# Redesigning a nanobody against a Halorubraceae integrase

The starting design is a 125-residue nanobody that sits against a helical surface of a site-specific integrase from Halorubraceae. Every structure and outcome described here is computed rather than measured.

Target, possibly one domain of the protein: MELEPIDPETALELYIAEKEMELSKSTLRSHRSRLGHFIRWCDERDITNLNELTGRKLQEFRLWRRNDGDLCKVSVKTQIDTLRVFIRWLGPSTL

Starting nanobody: QVQLVETGGGLVQAGGSLRLSCAASGRTFYLFGYAWFRQAPGTEREFVALITRRGRTYYADSVKGRFVISRDNDKNMAYLQMNSLKSEDTAIYYCGASDVPFPVLGLTPDEVDYWGQGTQVTVSS

Predicted structure:
């Protein structure tokens, strides 16, 4: 079983559509905002297919996001935890 | 931070067409979405259409096949081409935008970050 190639924004749109039926409106907005930052980073790094993500690239995102938002360690953890929920939803072949 | 200005409204006969424009200015370089809403007298704003940053579109059932939303990211513009207009389309049309990705199954006005002032569309019989 392999994950179909999908660009980051299309994948996020599908995630949002599914989670609209499962999450509170406020929780979904928090996920949309955090994952929006990840999409912006993907655009800056020309990541066009989520199967291209590696553990190394995720560490690059962690550092970028901390500096981009001047985040404390707890806030960076929250950003990364939300991203892991999204990646897990995509399937096991990515990381 | 972001200002939206709608143009292109007016009076048109039933069966006719209009093209609305929405010009965005300010800190516009990362808008995730544009949307059009409309409001007739005595009603709430109702969703018409949205377009994502990558160009995926969603429409209210009442306008599918007649209206086309588009955007030009280089110009910070969104458009609504309205064809086969009916008297029921008479309303003030509002452009909305967001710097957070839109929910796509149920976009409501409270999810829109920036609004324009609106442009009147009147469809006569």
């Amino acid at each position: 079983m392999e994950l179909e190639p999908i660009d980051p924004e299309t994948a996020l749109e599908l995630y949002i559509a599914e989670k609209e039926m499962e999450l509170s409106k406020s929780t979904l907005r928090s996920h949309r905002s955090r994952l929006g930052h990840f999409i912006r980073w993907c655009d800056e790094r020309d990541i066009t297919n989520l199967n291209e993500l590696t553990g190394r690239k995720l560490q690059e995102f962690r550092l970028w996001r901390r500096n981009d938002g001047d985040l404390c360690k707890v806030s960076v953890k929250t950003q990364i935890d939300t991203l892991r929920v999204f990646i897990r939803w995509l399937g096991p072949s990515t990381l | 931070q972001v200002q939206l200005v709608e143009t292109g409204g007016g009076l048109v006969q039933a069966g006719g067409s209009l093209r609305l424009s929405c010009a965005a200015s300010g800190r516009t370089f990362y808008l995730f979405g544009y949307a059009w809403f409309r409001q007739a007298p005595g009603t709430e704003r109702e969703f018409v259409a949205l377009i994502t940053r990558r160009g995926r579109t969603y429409y209210a059932d009442s306008v599918k096949g007649r209206f086309v939303i588009s955007r030009d990211n280089d110009k910070n513009m969104a458009y609504l081409q309205m064809n086969s207009l009916k008297s029921e389309d008479t309303a003030i049309y509002y452009c909305g935008a967001s710097d957070v990705p839109f929910p796509v199954l149920g976009l409501t006005p409270d999810e829109v970050d920036y609004w324009g002032q609106g442009t009147q569309v009147t469809v006569s019989s």

Numbering is sequential along each chain, and residues belong to the binder unless marked as the target's. In CDR1, Y30 lies against target R40, and F32 against target G36 and I39. CDR2 faces acidic residues: R53 and R54 form salt bridges with target D43, and R56 with target E13. In CDR3, V100, P101 and P103 gather around target R32, while D110, E111 and D113 pair with the basic patch of target K25, R29 and R32. Each variant is compared with the template, the best design so far.

1. What does F102Y+E111D do in CDR3? Prediction: the variant ranks far lower. In the template, F102 grazes target R32, and E111 forms salt bridges with target R29 and R32. Adding a hydroxyl and shortening an acid look conservative, but the variant cannot be placed reliably, so contacts do not show which substitution matters.

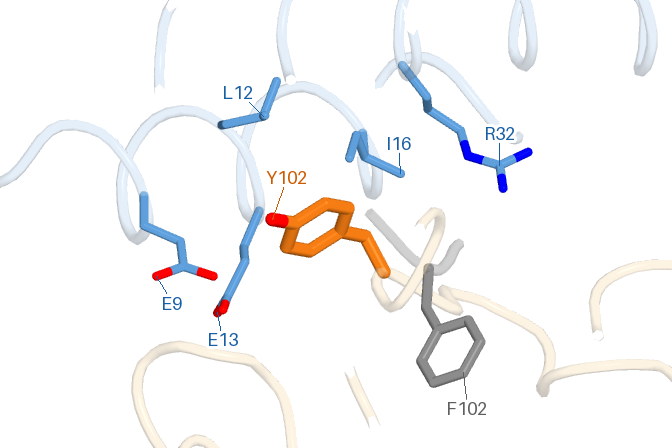
F102Y overlaid on the earlier pose near target E9, L12, E13, I16 and R32, with the old side chain gray, the new one orange and target residues blue. The close-ups each come from a single predicted structure, whose polar contacts are dashed; the text follows the consensus of the predictions, so the two can differ.

2. How does R54S+R56K fare in CDR2? Prediction: the modelled interface improves, and this becomes the template. Position 54 trades its salt bridge with target D43 for hydrogen bonding to target E9, partly through backbone. K56 keeps the bridge to target E13 and hydrogen-bonds to target T10, where arginine only packed, while F32 gains contact with target R40. The new hydrogen bonds may outweigh the lost bridge, though neither substitution is tested alone.

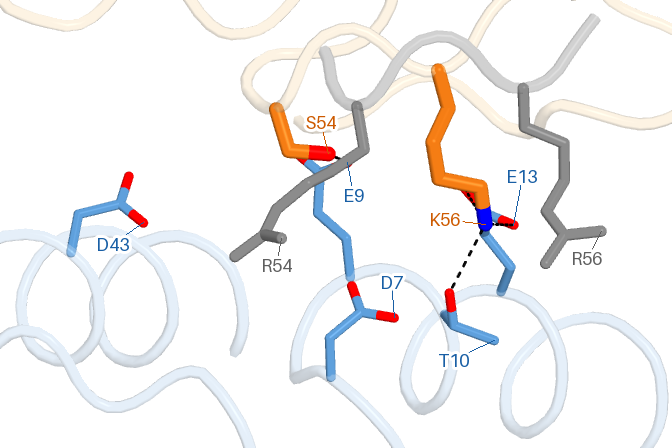
R54S+R56K beside target E9, T10, E13 and D43.

3. What about T52R+R53Y in the same loop? Prediction: the pair is strongly deleterious. Both original residues hydrogen-bond to target E9, R53 through backbone, and R53 also pairs with target D43. No dependable binding arrangement emerges for the variant. Extra bulk at 52 or lost charge at 53 could be responsible.

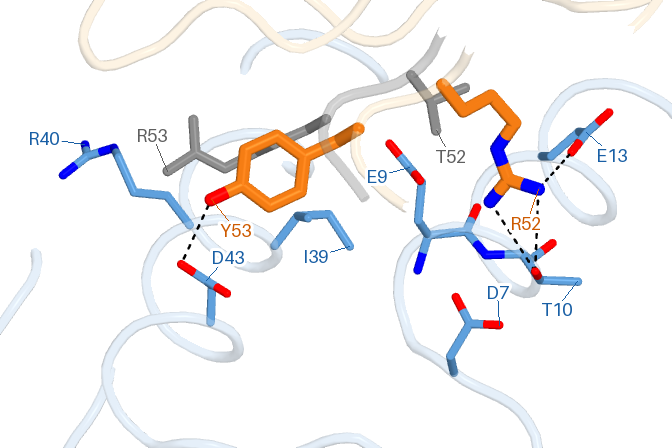
T52R+R53Y with target E9, E13, I39 and D43.

4. What follows from V104A in CDR3? Prediction: it ranks far below the template. V104 rests against target E13, whereas the alanine variant has no clear placement. A smaller side chain offers less packing surface, but that alone hardly explains so large an effect.

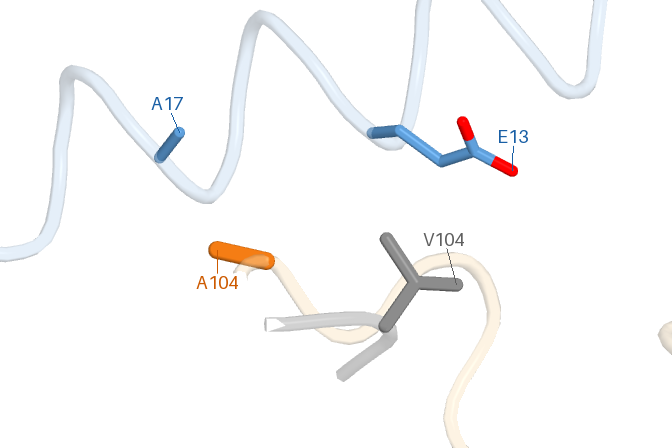
V104A overlaid on the earlier pose, near target E13 and A17.

5. How does G106S affect CDR3? Prediction: the modelled interaction gets stronger, and S106 is carried forward. Glycine has no consistent partner, while serine hydrogen-bonds to target E20. A small hydroxyl group appears to suit this carboxylate, even though E111 loses its salt bridge with target R29.

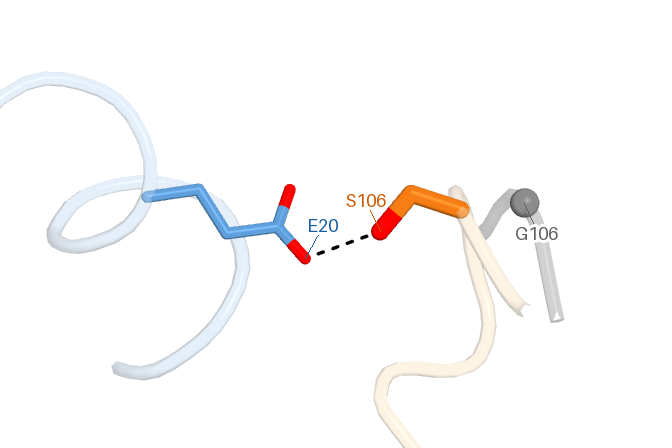
G106S next to target E20.

6. What happens with V104A+E111R? Prediction: the variant ranks lower. Here A104 retains the contact with target E13. E111 had lain against target K25 and paired with target R32; arginine instead bridges to target E20 but brings positive charge near both basic residues. Repulsion is a plausible cost, although it cannot be separated from the effect of V104A.

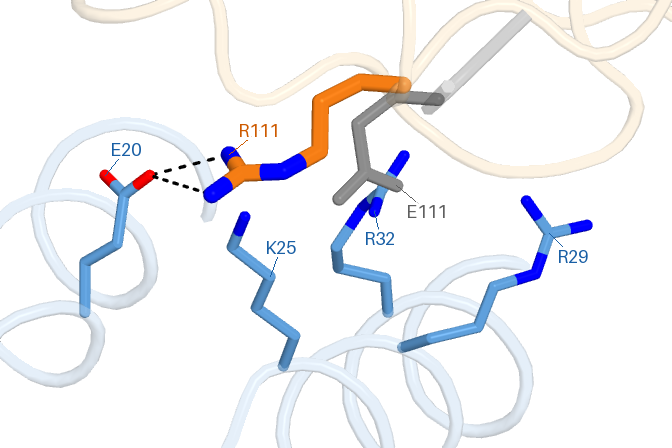
E111R among target E20, K25, R29 and R32.

7. Where does S54Y leave the design? Prediction: the modelled interface deteriorates. Tyrosine lies against target E9, I39 and D43, but serine's hydrogen bonding to target E9 disappears. Broader contact seems a poor exchange for a close polar fit at this position.

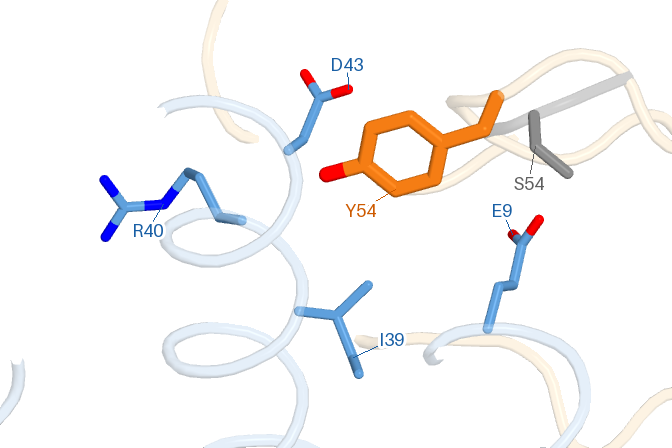
S54Y with target E9, I39, R40 and D43.

8. What comes of F29S+E111S, spanning CDR1 and CDR3? Prediction: the pair is beneficial and joins the template. F29 only brushes target R40, and S29 has no lasting contact. S111 merely skims target R32, giving up glutamate's salt bridge there and its packing against target K25. D110 also loses its bridge to target K25. These losses do not explain the gain.

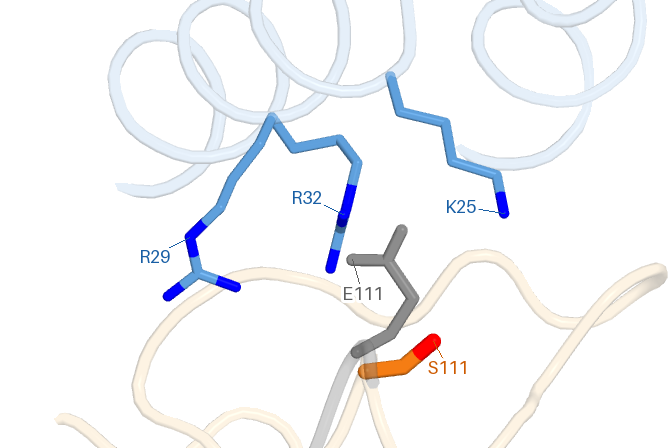
E111S near target K25, R29 and R32.

9. How does CDR2 respond to R53M? Prediction: the modelled interaction gets much weaker. Methionine preserves the backbone hydrogen bond with target E9 and touches target I39 and D43, while T52 gains packing against target E9. The salt bridge to target D43 is gone, however, suggesting that position 53 needs its positive charge.

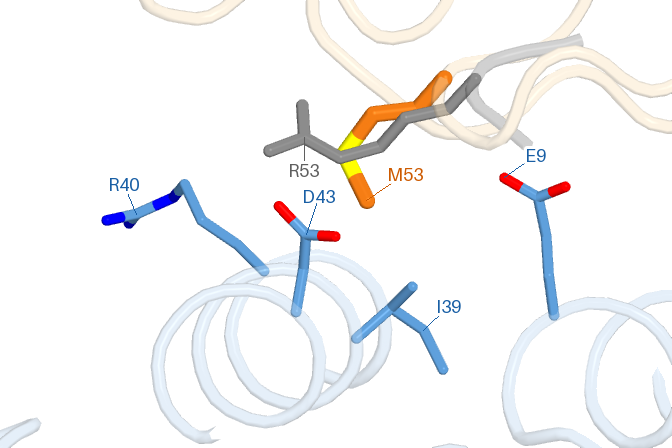
R53M beside target E9, I39, R40 and D43.

10. What is the effect of Y30S+P103Q? Prediction: it ranks below the template. In CDR1, serine keeps only a trace of tyrosine's contact with target R40. In CDR3, Q103 retains proline's packing against target R32, hydrogen-bonds to it and reaches target I16 and L28. Losing the aromatic ring, proline's rigidity or both may outweigh these additions.

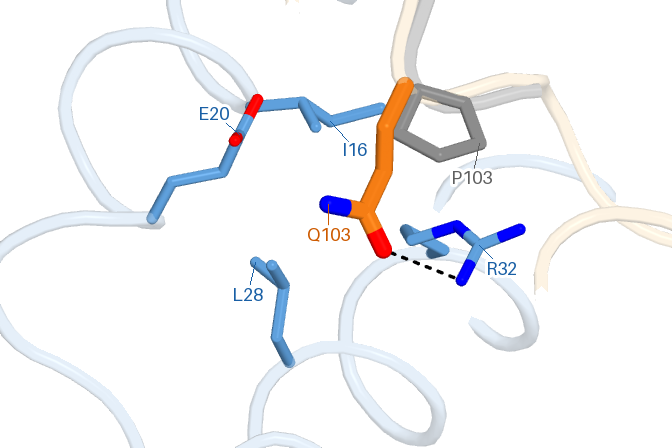
P103Q among target I16, E20, L28 and R32.

11. How does P101L+S106H compare? Prediction: the modelled interface deteriorates sharply. Leucine keeps proline's contacts with target L12 and R32, backbone hydrogen bond included, but loses target G36. Histidine leans on target E20 without serine's hydrogen bond. Either change could spoil the fit of CDR3.

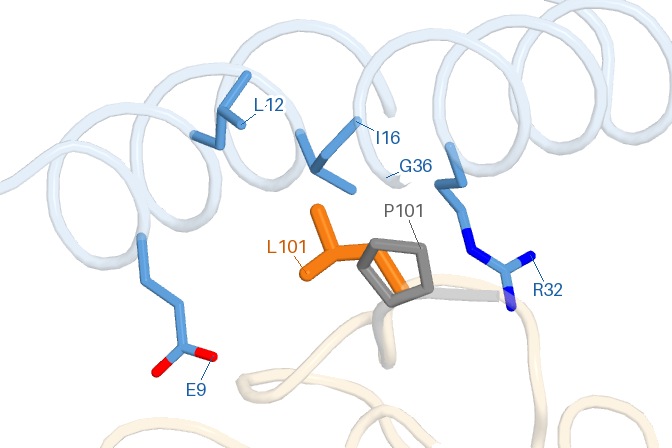
P101L with target L12, R32 and G36.

12. And F32Y+S106H? Prediction: the combination is deleterious. In CDR1, Y32 stays against target G36 and hydrogen-bonds to the backbone of target G36 and H37, but lacks phenylalanine's contact with target I39. H106 scarcely reaches target E20, serine's hydrogen-bond partner, while D110 regains its bridge to target K25. Both histidine variants lose the same bond, which casts suspicion on S106H without isolating it.

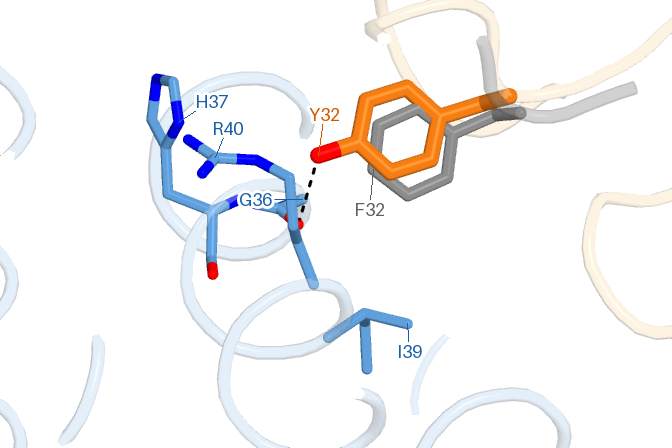
F32Y beside target G36, H37, I39 and R40.

13. What does S111L+D113S do late in CDR3? Prediction: the variant ranks much lower. In the template, S111 has only glancing contact with target R32, while D113 forms a salt bridge with target R29. The variant's placement is uncertain, so removing an acid from this basic patch is only a possible cause; the larger leucine could also contribute.

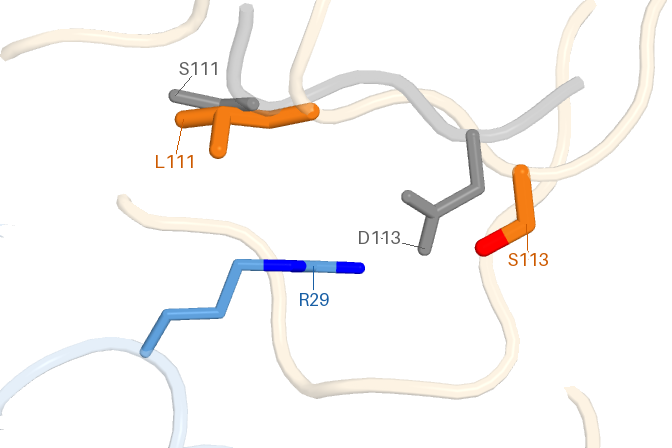
S111L+D113S near target R29.

14. How does S54D play out? Prediction: it is strongly deleterious. Aspartate keeps backbone hydrogen bonding with target E9 but puts negative charge near target D7, E9 and E13. Serine's other hydrogen bond to target E9 goes, as do those from T52 and R53. Repulsion probably unsettles this whole stretch of CDR2.

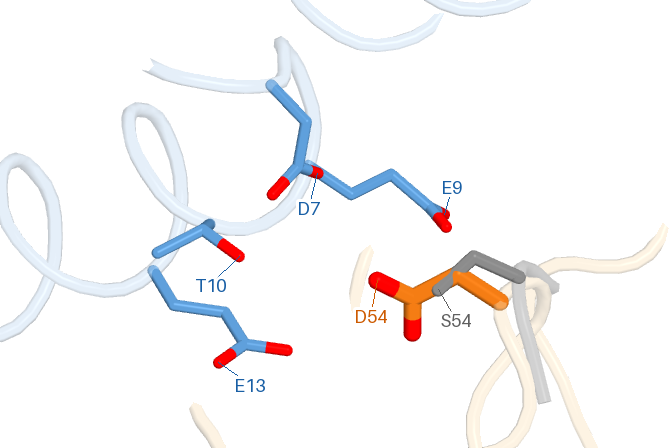
S54D among target D7, E9, T10 and E13.

15. What changes with T52Y? Prediction: the modelled interaction becomes far weaker. Threonine hydrogen-bonds to target E9, whereas tyrosine rests against target E13 instead. Both carry a hydroxyl, but the ring probably holds it too far out to serve the same partner.

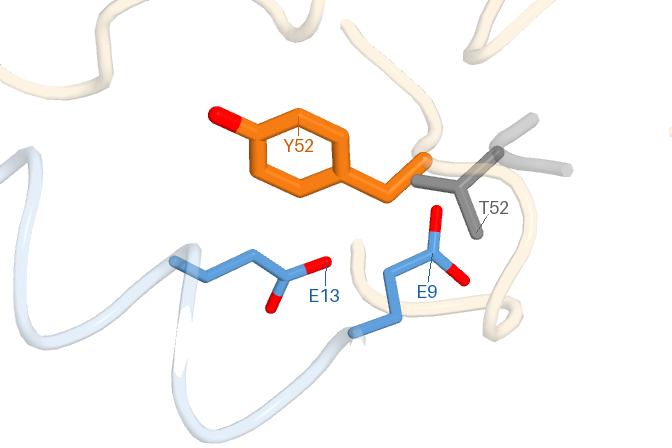
T52Y with target E9 and E13.

16. Where does Y30V+V100R rank? Prediction: far lower than the template. V30 still contacts target R40, as tyrosine does. R100 keeps valine's packing against target R29, R32 and S33, but sets a positive charge beside those arginines. Repulsion is a likely contributor, though the smaller side chain at 30 may share the cost.

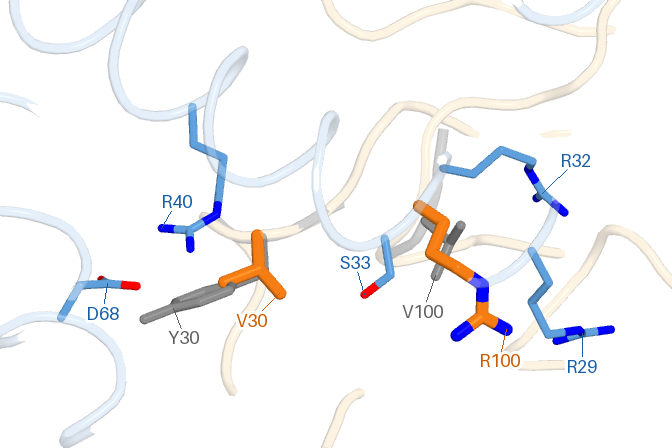
Y30V+V100R near target R29, R32, S33 and R40.

The best design overall is variant 8, which carries F29S+R54S+R56K+G106S+E111S. It ranks far higher than the starting nanobody, and its interface is predicted with confidence.

Final nanobody: QVQLVETGGGLVQAGGSLRLSCAASGRTSYLFGYAWFRQAPGTEREFVALITRSGKTYYADSVKGRFVISRDNDKNMAYLQMNSLKSEDTAIYYCGASDVPFPVLSLTPDSVDYWGQGTQVTVSS

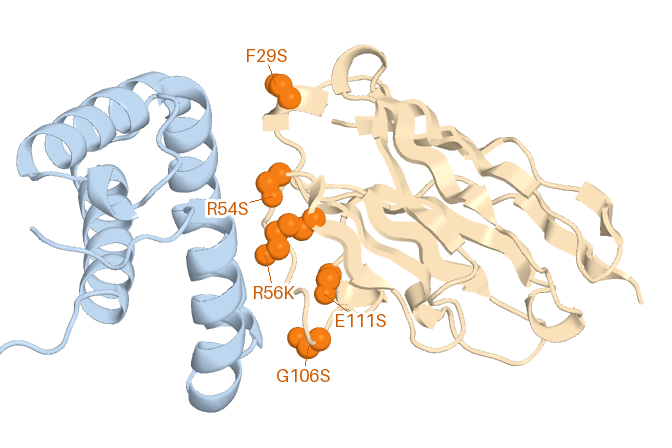
The final complex, with the target pale blue, the binder pale orange and side chains that differ from the start as orange spheres.

For the target's acidic surface, the predictions favor small hydrogen-bonding side chains alongside positive ones. T52 and S54 engage target E9, R53 pairs with target D43, K56 and Y58 meet target E13, and S106 bonds to target E20. Single substitutions give the clearest support for small hydroxyl groups at 52, 54 and 106, and for positive charge at 53.

Along the target's R29 to R40 stretch, they favor uncharged packing groups: aromatic Y30 and F32, and compact V100, P101 and P103. D113 supplies an acid for target R29, while V104 adds packing against target E13. Position 111 can do without its salt bridges.

The predictions argue against an acid at 54, bulky rings at 52 or 54, a neutral replacement for R53 and trimming V104. Less directly, the paired substitutions warn against positive charge at 100 or 111, histidine at 106 and replacing the CDR3 prolines. On this target, extra modelled contact is usually no substitute for matched charges and well-placed hydrogen bonds.